# Side-chain replacements in a minibinder against a Streptomyces acyl carrier protein

The target, an acyl carrier protein from Streptomyces: MWDVTFEKVLRASLRGLPDQVDLEADALLTRFGLDSLATVGLIAALEEAYAVVIPDEAVNPMNFRTPRTIWTVLSAARGEPTEAAG

The starting binder, a minibinder of 91 residues: DSEERIKRIFRKGLAFFKGWAKELKEEKDPEEFEELYREFIEDAERIEELLERLAKEAKDEERRFIVEEFIEEFKEIFYEAIEEIEKKFKQ

Here is the predicted structure of the unmutated complex.
């Protein structure tokens, strides 16, 4: 469903998820420590990894509850990549 | 610029926290509300502790001023949410 980069970045923001256990698309990520601070770190890591900007309007608990919803937000941001470099 | 990145990070954190407050105010199920309220308070405590530590450990006045502005915005969001919640409970 998502690529390897997404999984690596997301797993780095989680706690208590063994490497050999699959990350289910509808898993509730608060169970693995994804609070407001961890979410901000995740957003920064995703923006860096994919060279995109996640708009503030998309930053809310509903969009960051599961891997599926996070991937949806990221995919929407990737549909309009930020290429206005200097 | 690292200053612009720091400001962007804080704004996203405030937006996420404001989203918590909105979801909490709109929750109608008493059991779900209680769980969300508990999470909201714990999340707020962690945010406040981090921001206050960052302000105390700021390397210069510019950094400290930026953090202090975000502390004020955070407190405003938090207290507005608590006031609205207390009105709901006192019905």
């Amino acid at each position: 469903m998502w690529d390897v980069t997404f999984e690596k970045v997301l797993r780095a923001s989680l706690r208590g998820l063994p490497d050999q256990v699959d990350l289910e698309a509808d898993a509730l990520l608060t169970r693995f420590g994804l609070d407001s601070l961890a979410t901000v770190g995740l957003i920064a890591a995703l923006e860096e990894a994919y060279a995109v900007v996640i708009p503030d309007e998309a930053v809310n608990p509903m969009n960051f509850r599961t891997p599926r919803t996070i991937w949806t937000v990221l995919s929407a941001a990737r549909g309009e990549p930020t290429e206005a470099a200097g | 610029d690292s200053e612009e990145r720091i400001k962007r990070i804080f704004r996203k954190g405030l937006a996420f926290f404001k989203g918590w407050a909105k979801e909490l105010k709109e929750e109608k199920d008493p059991e779900e509300f209680e769980e969300l309220y508990r999470e909201f308070i714990e999340d707020a405590e962690r945010i406040e502790e981090l921001l206050e530590r960052l302000a105390k450990e700021a390397k210069d006045e510019e950094r400290r001023f930026i953090v202090e502005e975000f502390i004020e915005e955070f407190k405003e969001i938090f207290y507005e949410a608590i006031e609205e919640i207390e009105k709901k409970f006192k019905q």

The site was mostly helical. Target Ser36, Leu37, Thr39, Val40 and Ile43 formed an uncharged surface together with Val59, Asn60 and Pro61, bordered by the charges of Asp35, Glu47, Asp56 and Arg65. The binder met this surface with its first two helices.

Every structure and effect described here was computed by prediction, and none was measured. All replacements were in the binder, and each variant was built on the best design so far and compared with it.

## 1. p.Lys12Arg + p.Trp20Phe

Together, p.Lys12Arg + p.Trp20Phe were predicted to be harmless but brought no gain, so the starting design stayed. In helix 1, arginine kept the lysine's salt bridges to target Glu47 and Asp56 but lost its packing against Ile43. Phenylalanine only grazed target Pro61, where tryptophan had rested.

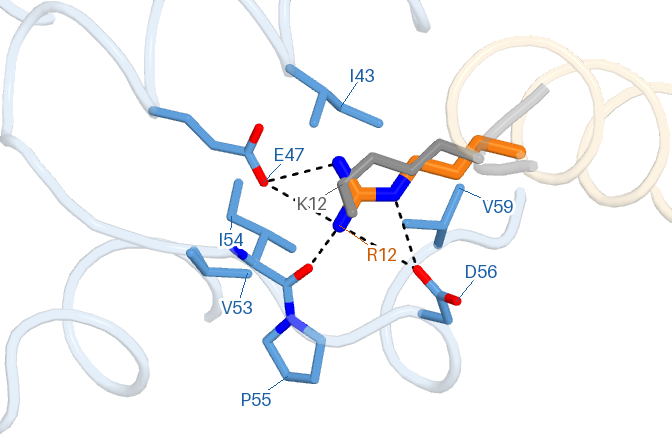
Binder p.Lys12Arg, with the old side chain in gray, the new in orange, and target residues including Ile43, Glu47 and Asp56 in blue. Throughout, dashed lines are the polar contacts of just the one model drawn; the discussion ignores those that don't recur across predictions.

## 2. p.Phe16Thr

The p.Phe16Thr variant was less likely to bind, by the model, and was dropped. The phenylalanine had reached from helix 1 across target Ser36, Thr39, Val59, Asn60 and Pro61. Threonine could not be placed reliably, but a small polar side chain would presumably leave much of that surface uncovered.

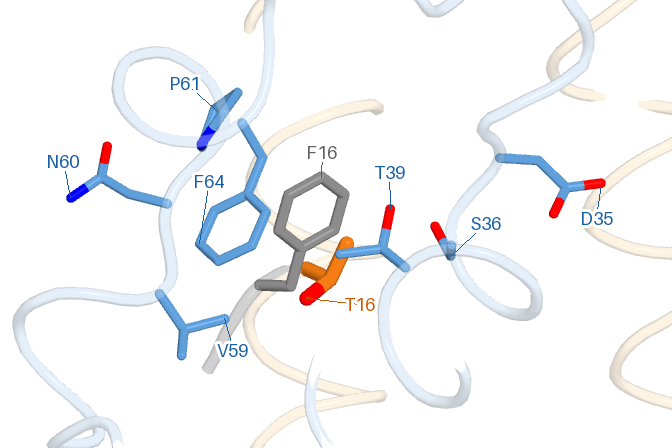
Binder p.Phe16Thr with target Ser36, Thr39, Val59, Asn60 and Pro61.

## 3. p.Lys12Ala

Predicted affinity was lower with p.Lys12Ala, and lysine stayed. It had lain against target Ile43 and Val59, paired with Glu47 and Asp56, and hydrogen-bonded to the Ile54 backbone. The alanine's placement was uncertain, though a methyl group offers neither the reach nor the charge for that job.

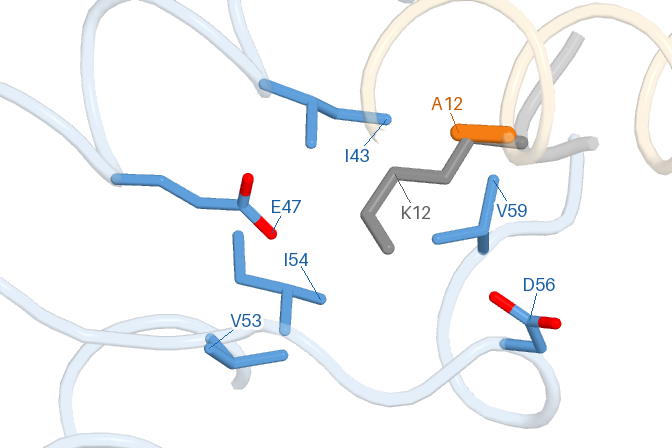
Binder p.Lys12Ala with target Ile43, Glu47, Ile54, Asp56 and Val59.

## 4. p.Arg5Lys

The replacement p.Arg5Lys left predicted affinity about the same and was not kept. Early in helix 1, arginine had only brushed target Ala44 and Glu48, and lysine found no lasting partner. There was apparently little to lose here.

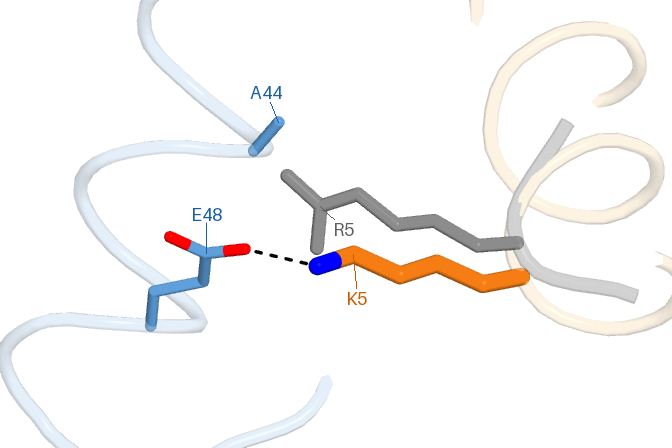
Binder p.Arg5Lys with target Ala44 and Glu48.

## 5. p.Glu23Trp

With p.Glu23Trp, the binder was about as likely to bind, by the model, and glutamate stayed. This helix 1 position traded a salt bridge to target Arg65 for packing against Pro61 and Met62. Binder Ile9 also lost target Val40, and binder Arg46 lost target Asp35, so gains and losses may have cancelled.

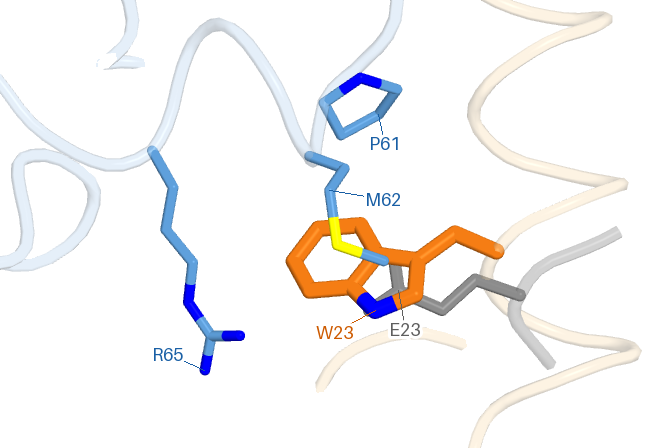
Binder p.Glu23Trp with target Pro61, Met62 and Arg65.

## 6. p.Gly13Leu

The p.Gly13Leu variant was predicted to bind more tightly and became the best design so far. Glycine had scarcely reached target Val40, whereas leucine nestled against Ser36, Leu37 and Val40. It probably filled a gap beside helix 1, and leucine also favors a helix more than glycine does. The gain came although binder Lys12 lost its salt bridge to target Glu47.

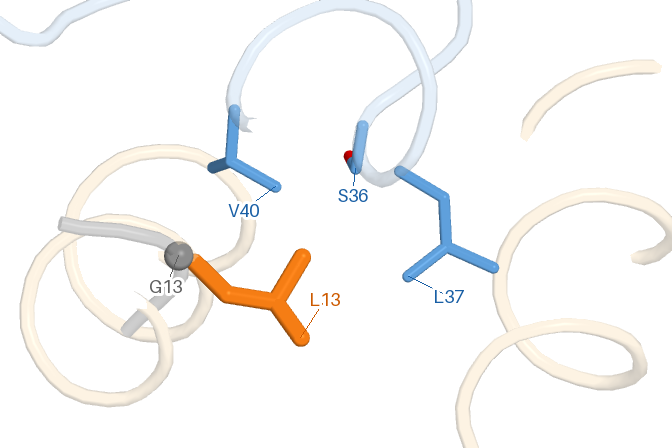
Binder p.Gly13Leu with target Ser36, Leu37 and Val40.

## 7. p.Asp43Asn + p.Arg46Leu

The helix 2 pair p.Asp43Asn + p.Arg46Leu was predicted to be harmful and was discarded. Asparagine preserved the hydrogen bonds to target Ser36 and removed a negative charge near Asp35, but leucine gave up the salt bridge to Asp35. Among other shifts, binder Leu13 lost target Ser36 and Leu37, while binder Lys12 regained target Glu47. The losses may have outweighed the gains, though neither replacement can be blamed alone.

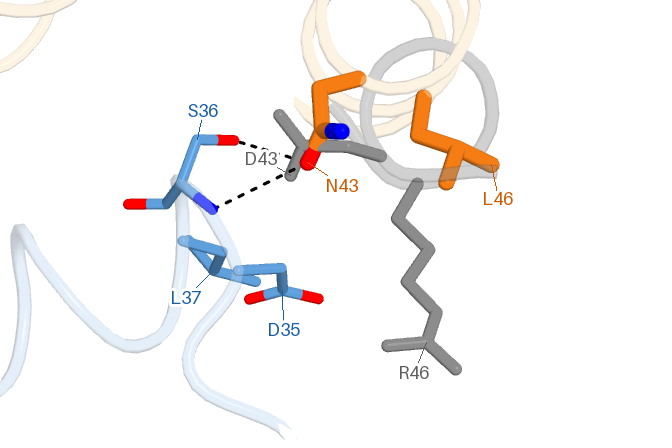
Binder p.Asp43Asn + p.Arg46Leu with target Asp35, Ser36 and Leu37.

## 8. p.Leu50His

Predicted affinity was higher with p.Leu50His, which was carried forward alongside binder Leu13. Old and new side chains both leaned from helix 2 onto target Leu37, and the only other difference was that binder Phe16 lost touch with target Phe64. These contacts do not explain the improvement.

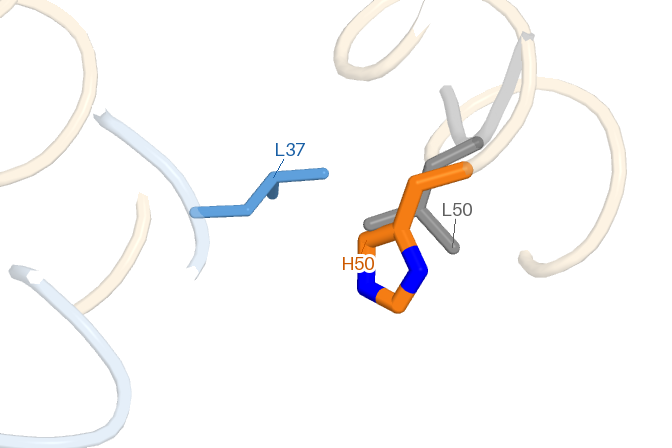
Binder p.Leu50His with target Leu37.

## 9. p.Trp20Ala

The replacement p.Trp20Ala was predicted to be helpful and joined the best design so far. Tryptophan had covered target Thr30 and Pro61, while alanine hardly reached Pro61. Binder Ala15 gained packing against target Val59, and binder Ile47 lost target Leu37. Removing the bulky ring may have let helix 1 settle more comfortably.

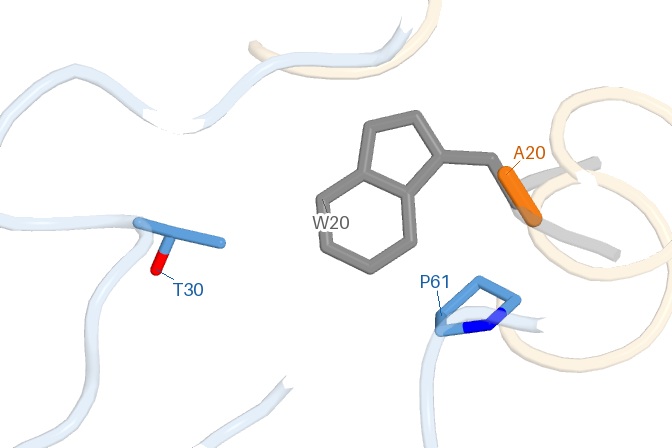
Binder p.Trp20Ala with target Thr30 and Pro61.

## 10. p.Lys12Arg

Made alone, p.Lys12Arg gave a variant predicted to bind more weakly, and it was dropped. Lysine was by now paired with target Glu47 again. Arginine reproduced its polar contacts but, as in variant 1, lost target Ile43. Binder Arg8 gained bonds to target Ile54 and Asp56, while binder Asp43 and Ile47 lost packing against target Ser36. Lysine's slimmer end probably fits better, a difference that the other replacement or the earlier background could have masked in variant 1.

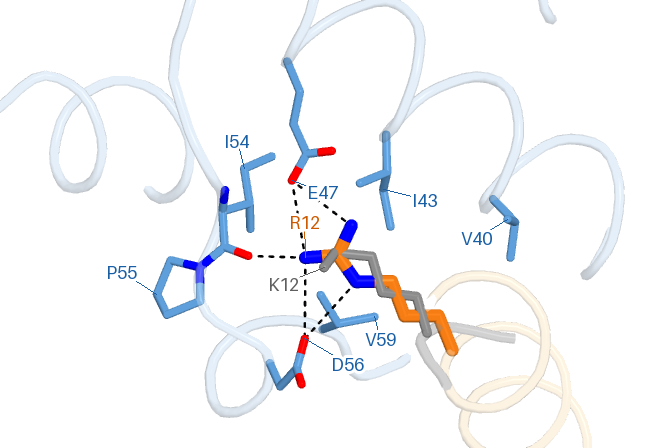
Binder p.Lys12Arg with target Ile43, Glu47, Ile54, Asp56 and Val59.

## 11. p.Phe17Thr + p.Gly19Met

With p.Phe17Thr + p.Gly19Met in helix 1, predicted affinity was far lower, and neither was kept. Threonine lost the phenylalanine's glancing touch on target Ser36, while methionine reached Asn60. Binder Asp43 and Ile47 stopped packing against target Ser36, as did binder Ala15 against target Val59. The ring may have supported the binder's own fold, but the methionine could equally have disturbed the fit.

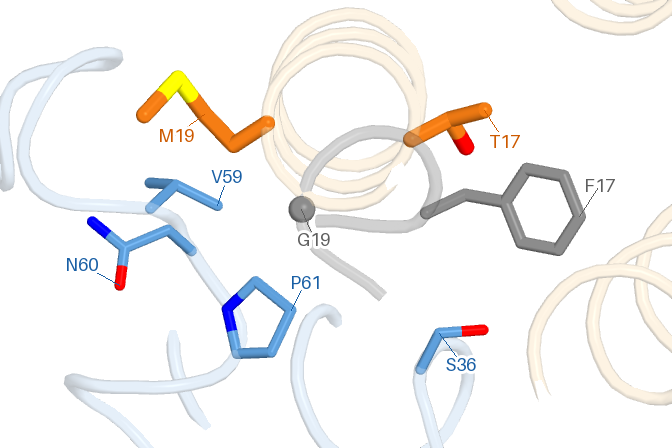
Binder p.Phe17Thr + p.Gly19Met with target Ser36, Val59, Asn60 and Pro61.

## 12. p.His50Phe

The replacement p.His50Phe was predicted to be harmless, with no advantage, so histidine stayed. Both rings lay against target Leu37. Since histidine had improved on leucine and phenylalanine matched histidine, a flat ring may matter more here than polarity.

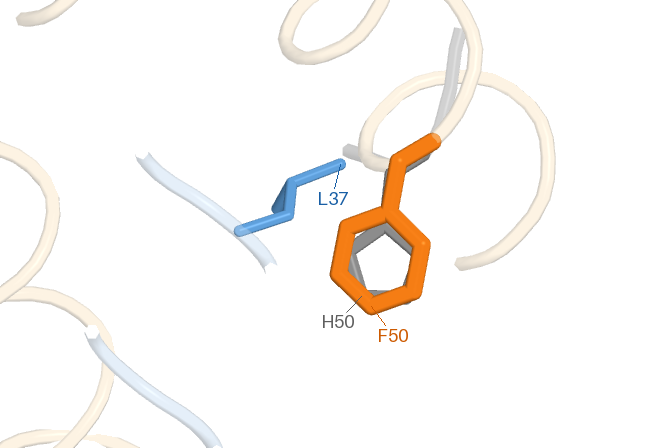
Binder p.His50Phe with target Leu37.

## 13. p.Ile9Arg + p.Asp43Glu

Predicted affinity was essentially unchanged by p.Ile9Arg + p.Asp43Glu, and the pair was not adopted. In helix 1, arginine packed against target Val40 as isoleucine had. Glutamate lost the aspartate's packing against target Ser36 but kept the hydrogen bonds, still close to the like charge of Asp35. Preserving these main contacts may have been enough.

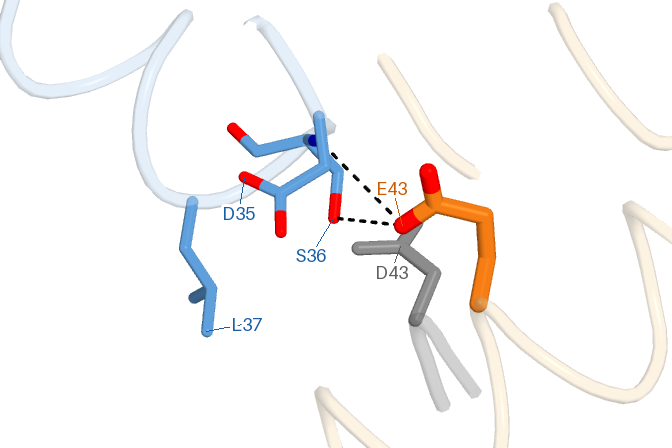
Binder p.Asp43Glu with target Asp35, Ser36 and Leu37.

## 14. p.Leu13Met

The p.Leu13Met variant was less likely to bind, by the model, and leucine remained. Methionine held on to target Val40 but not Ser36 or Leu37, and binder Ala15 lost target Val59. A flexible, unbranched chain seemed to fill this space less well than leucine's forked tip.

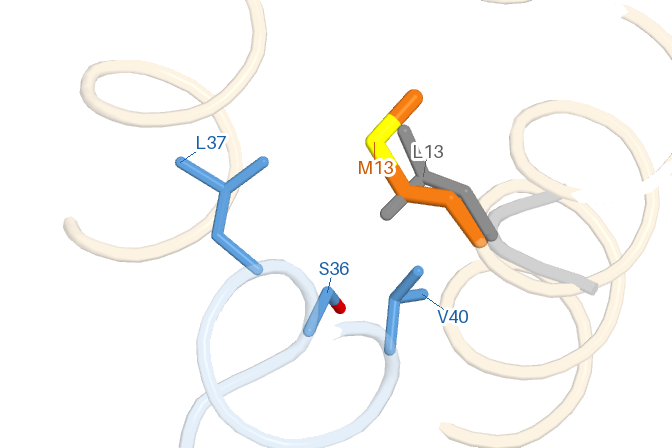
Binder p.Leu13Met with target Ser36, Leu37 and Val40.

## 15. p.Phe16Trp

The replacement p.Phe16Trp was predicted to be harmful and was set aside. Tryptophan touched the same target residues as phenylalanine, so the contacts give no explanation. Taken with the threonine result, this suggests a space suited to the size and character of a phenyl ring.

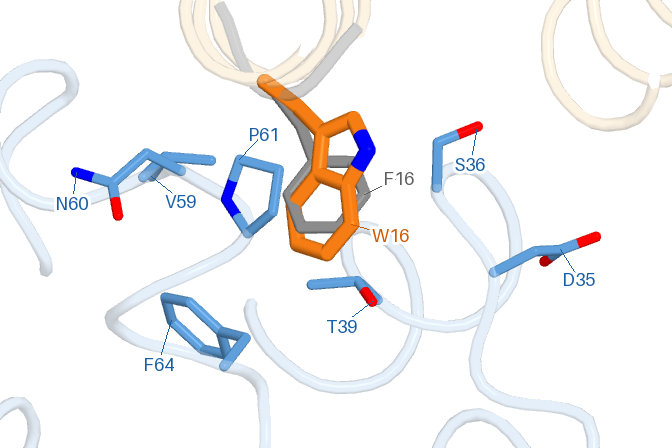
Binder p.Phe16Trp with target Ser36, Thr39, Val59, Asn60 and Pro61.

## 16. p.Arg11Tyr + p.Glu23Tyr

The variant carrying p.Arg11Tyr + p.Glu23Tyr was predicted to bind far more weakly and was dropped. In helix 1, binder Tyr11 lost the arginine's faint contact with target Asp56. Binder Tyr23 exchanged the salt bridge to target Arg65 for a hydrogen bond and packed against Met62 and Arg65. Losing that bridge had been tolerated in variant 5, so it seems an insufficient explanation, and the two tyrosines' effects cannot be separated.

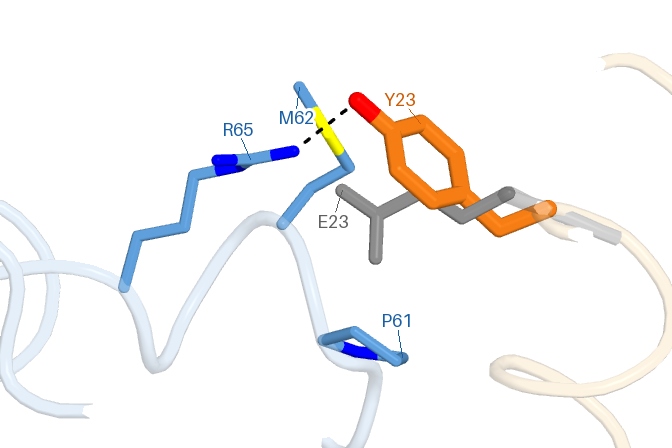
Binder p.Glu23Tyr with target Pro61, Met62 and Arg65.

## 17. p.Leu13Ile

With p.Leu13Ile, the binder was much less likely to bind, by the model, and leucine stayed. Isoleucine retained target Leu37 and Val40 but, like methionine, missed Ser36. Binder Lys12 also lost target Glu47, as it had in variant 6. Branching next to the backbone probably suited both the helix and the gap poorly, although the contact changes were modest for so large an effect.

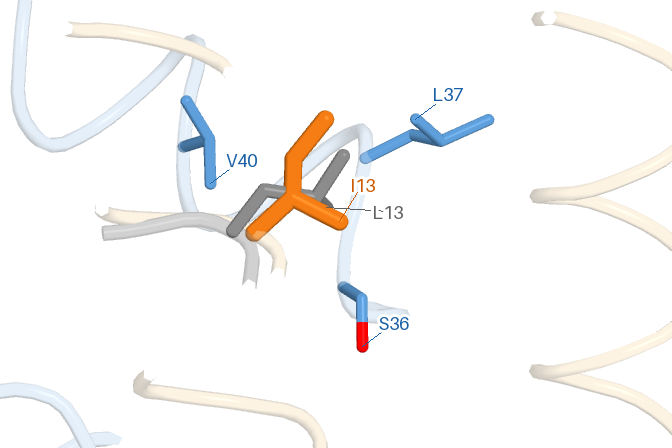
Binder p.Leu13Ile with target Ser36, Leu37 and Val40.

## 18. p.Ala20Ile + p.Gln91Asn

Predicted affinity was higher with p.Ala20Ile + p.Gln91Asn, and both were kept. Isoleucine packed against target Pro61, which alanine had only skimmed, and binder Glu23 joined it there. Binder Lys12 lost target Glu47, and binder Ala15 lost target Val59. The binder's terminal residue 91 had no steady partner on the target before or after, so isoleucine is the likelier cause, though it was never tested alone.

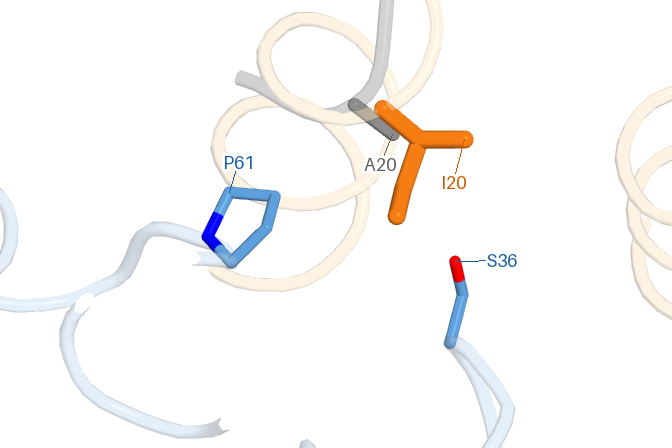
Binder p.Ala20Ile with target Ser36 and Pro61.

## The final design and what the target wants

The best design overall came from variant 18: DSEERIKRIFRKLLAFFKGIAKELKEEKDPEEFEELYREFIEDAERIEEHLERLAKEAKDEERRFIVEEFIEEFKEIFYEAIEEIEKKFKN

It carried p.Gly13Leu + p.Trp20Ile + p.Leu50His + p.Gln91Asn. Its predicted affinity was far higher than that of the starting design, and its interface was modelled with confidence.

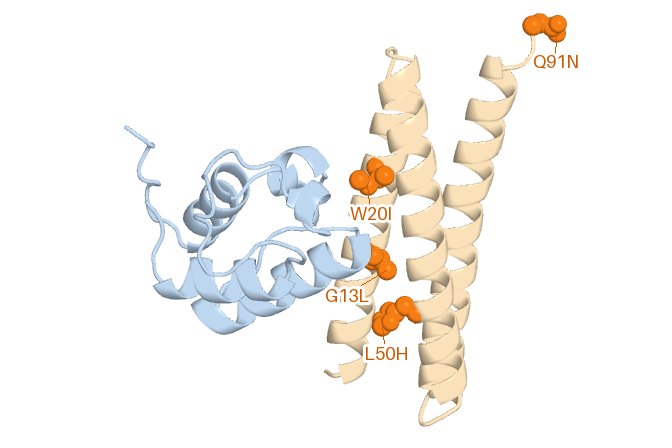
The whole final complex, with the target in pale blue, the binder in pale orange and the side chains that differ from the start as orange spheres.

The predictions favor a closely fitted core on binder helix 1. Position 12 wants lysine, lying along target Ile43 and Val59 and bonding to Asp56 and the Ile54 backbone. Its bridge to target Glu47 appeared dispensable, and binder Arg8 held that partner in the end. Binder position 13 wants leucine against target Ser36, Leu37 and Val40, and binder position 16 wants phenylalanine spanning target Ser36 and Thr39 on one side and Val59 to Pro61 on the other.

Around that core, the predictions favor an aliphatic residue smaller than tryptophan at binder position 20, beside target Pro61, and a ring at binder position 50, over target Leu37. They also support keeping a hydrogen-bonding side chain at binder position 43 for target Ser36 and, tentatively, binder Arg46 for target Asp35. Binder positions 5, 9 and 23 tolerated some change. The predictions argue against substituting even close chemical relatives for binder Lys12, Leu13 or Phe16, and against the pairs p.Asp43Asn + p.Arg46Leu, p.Phe17Thr + p.Gly19Met and p.Arg11Tyr + p.Glu23Tyr.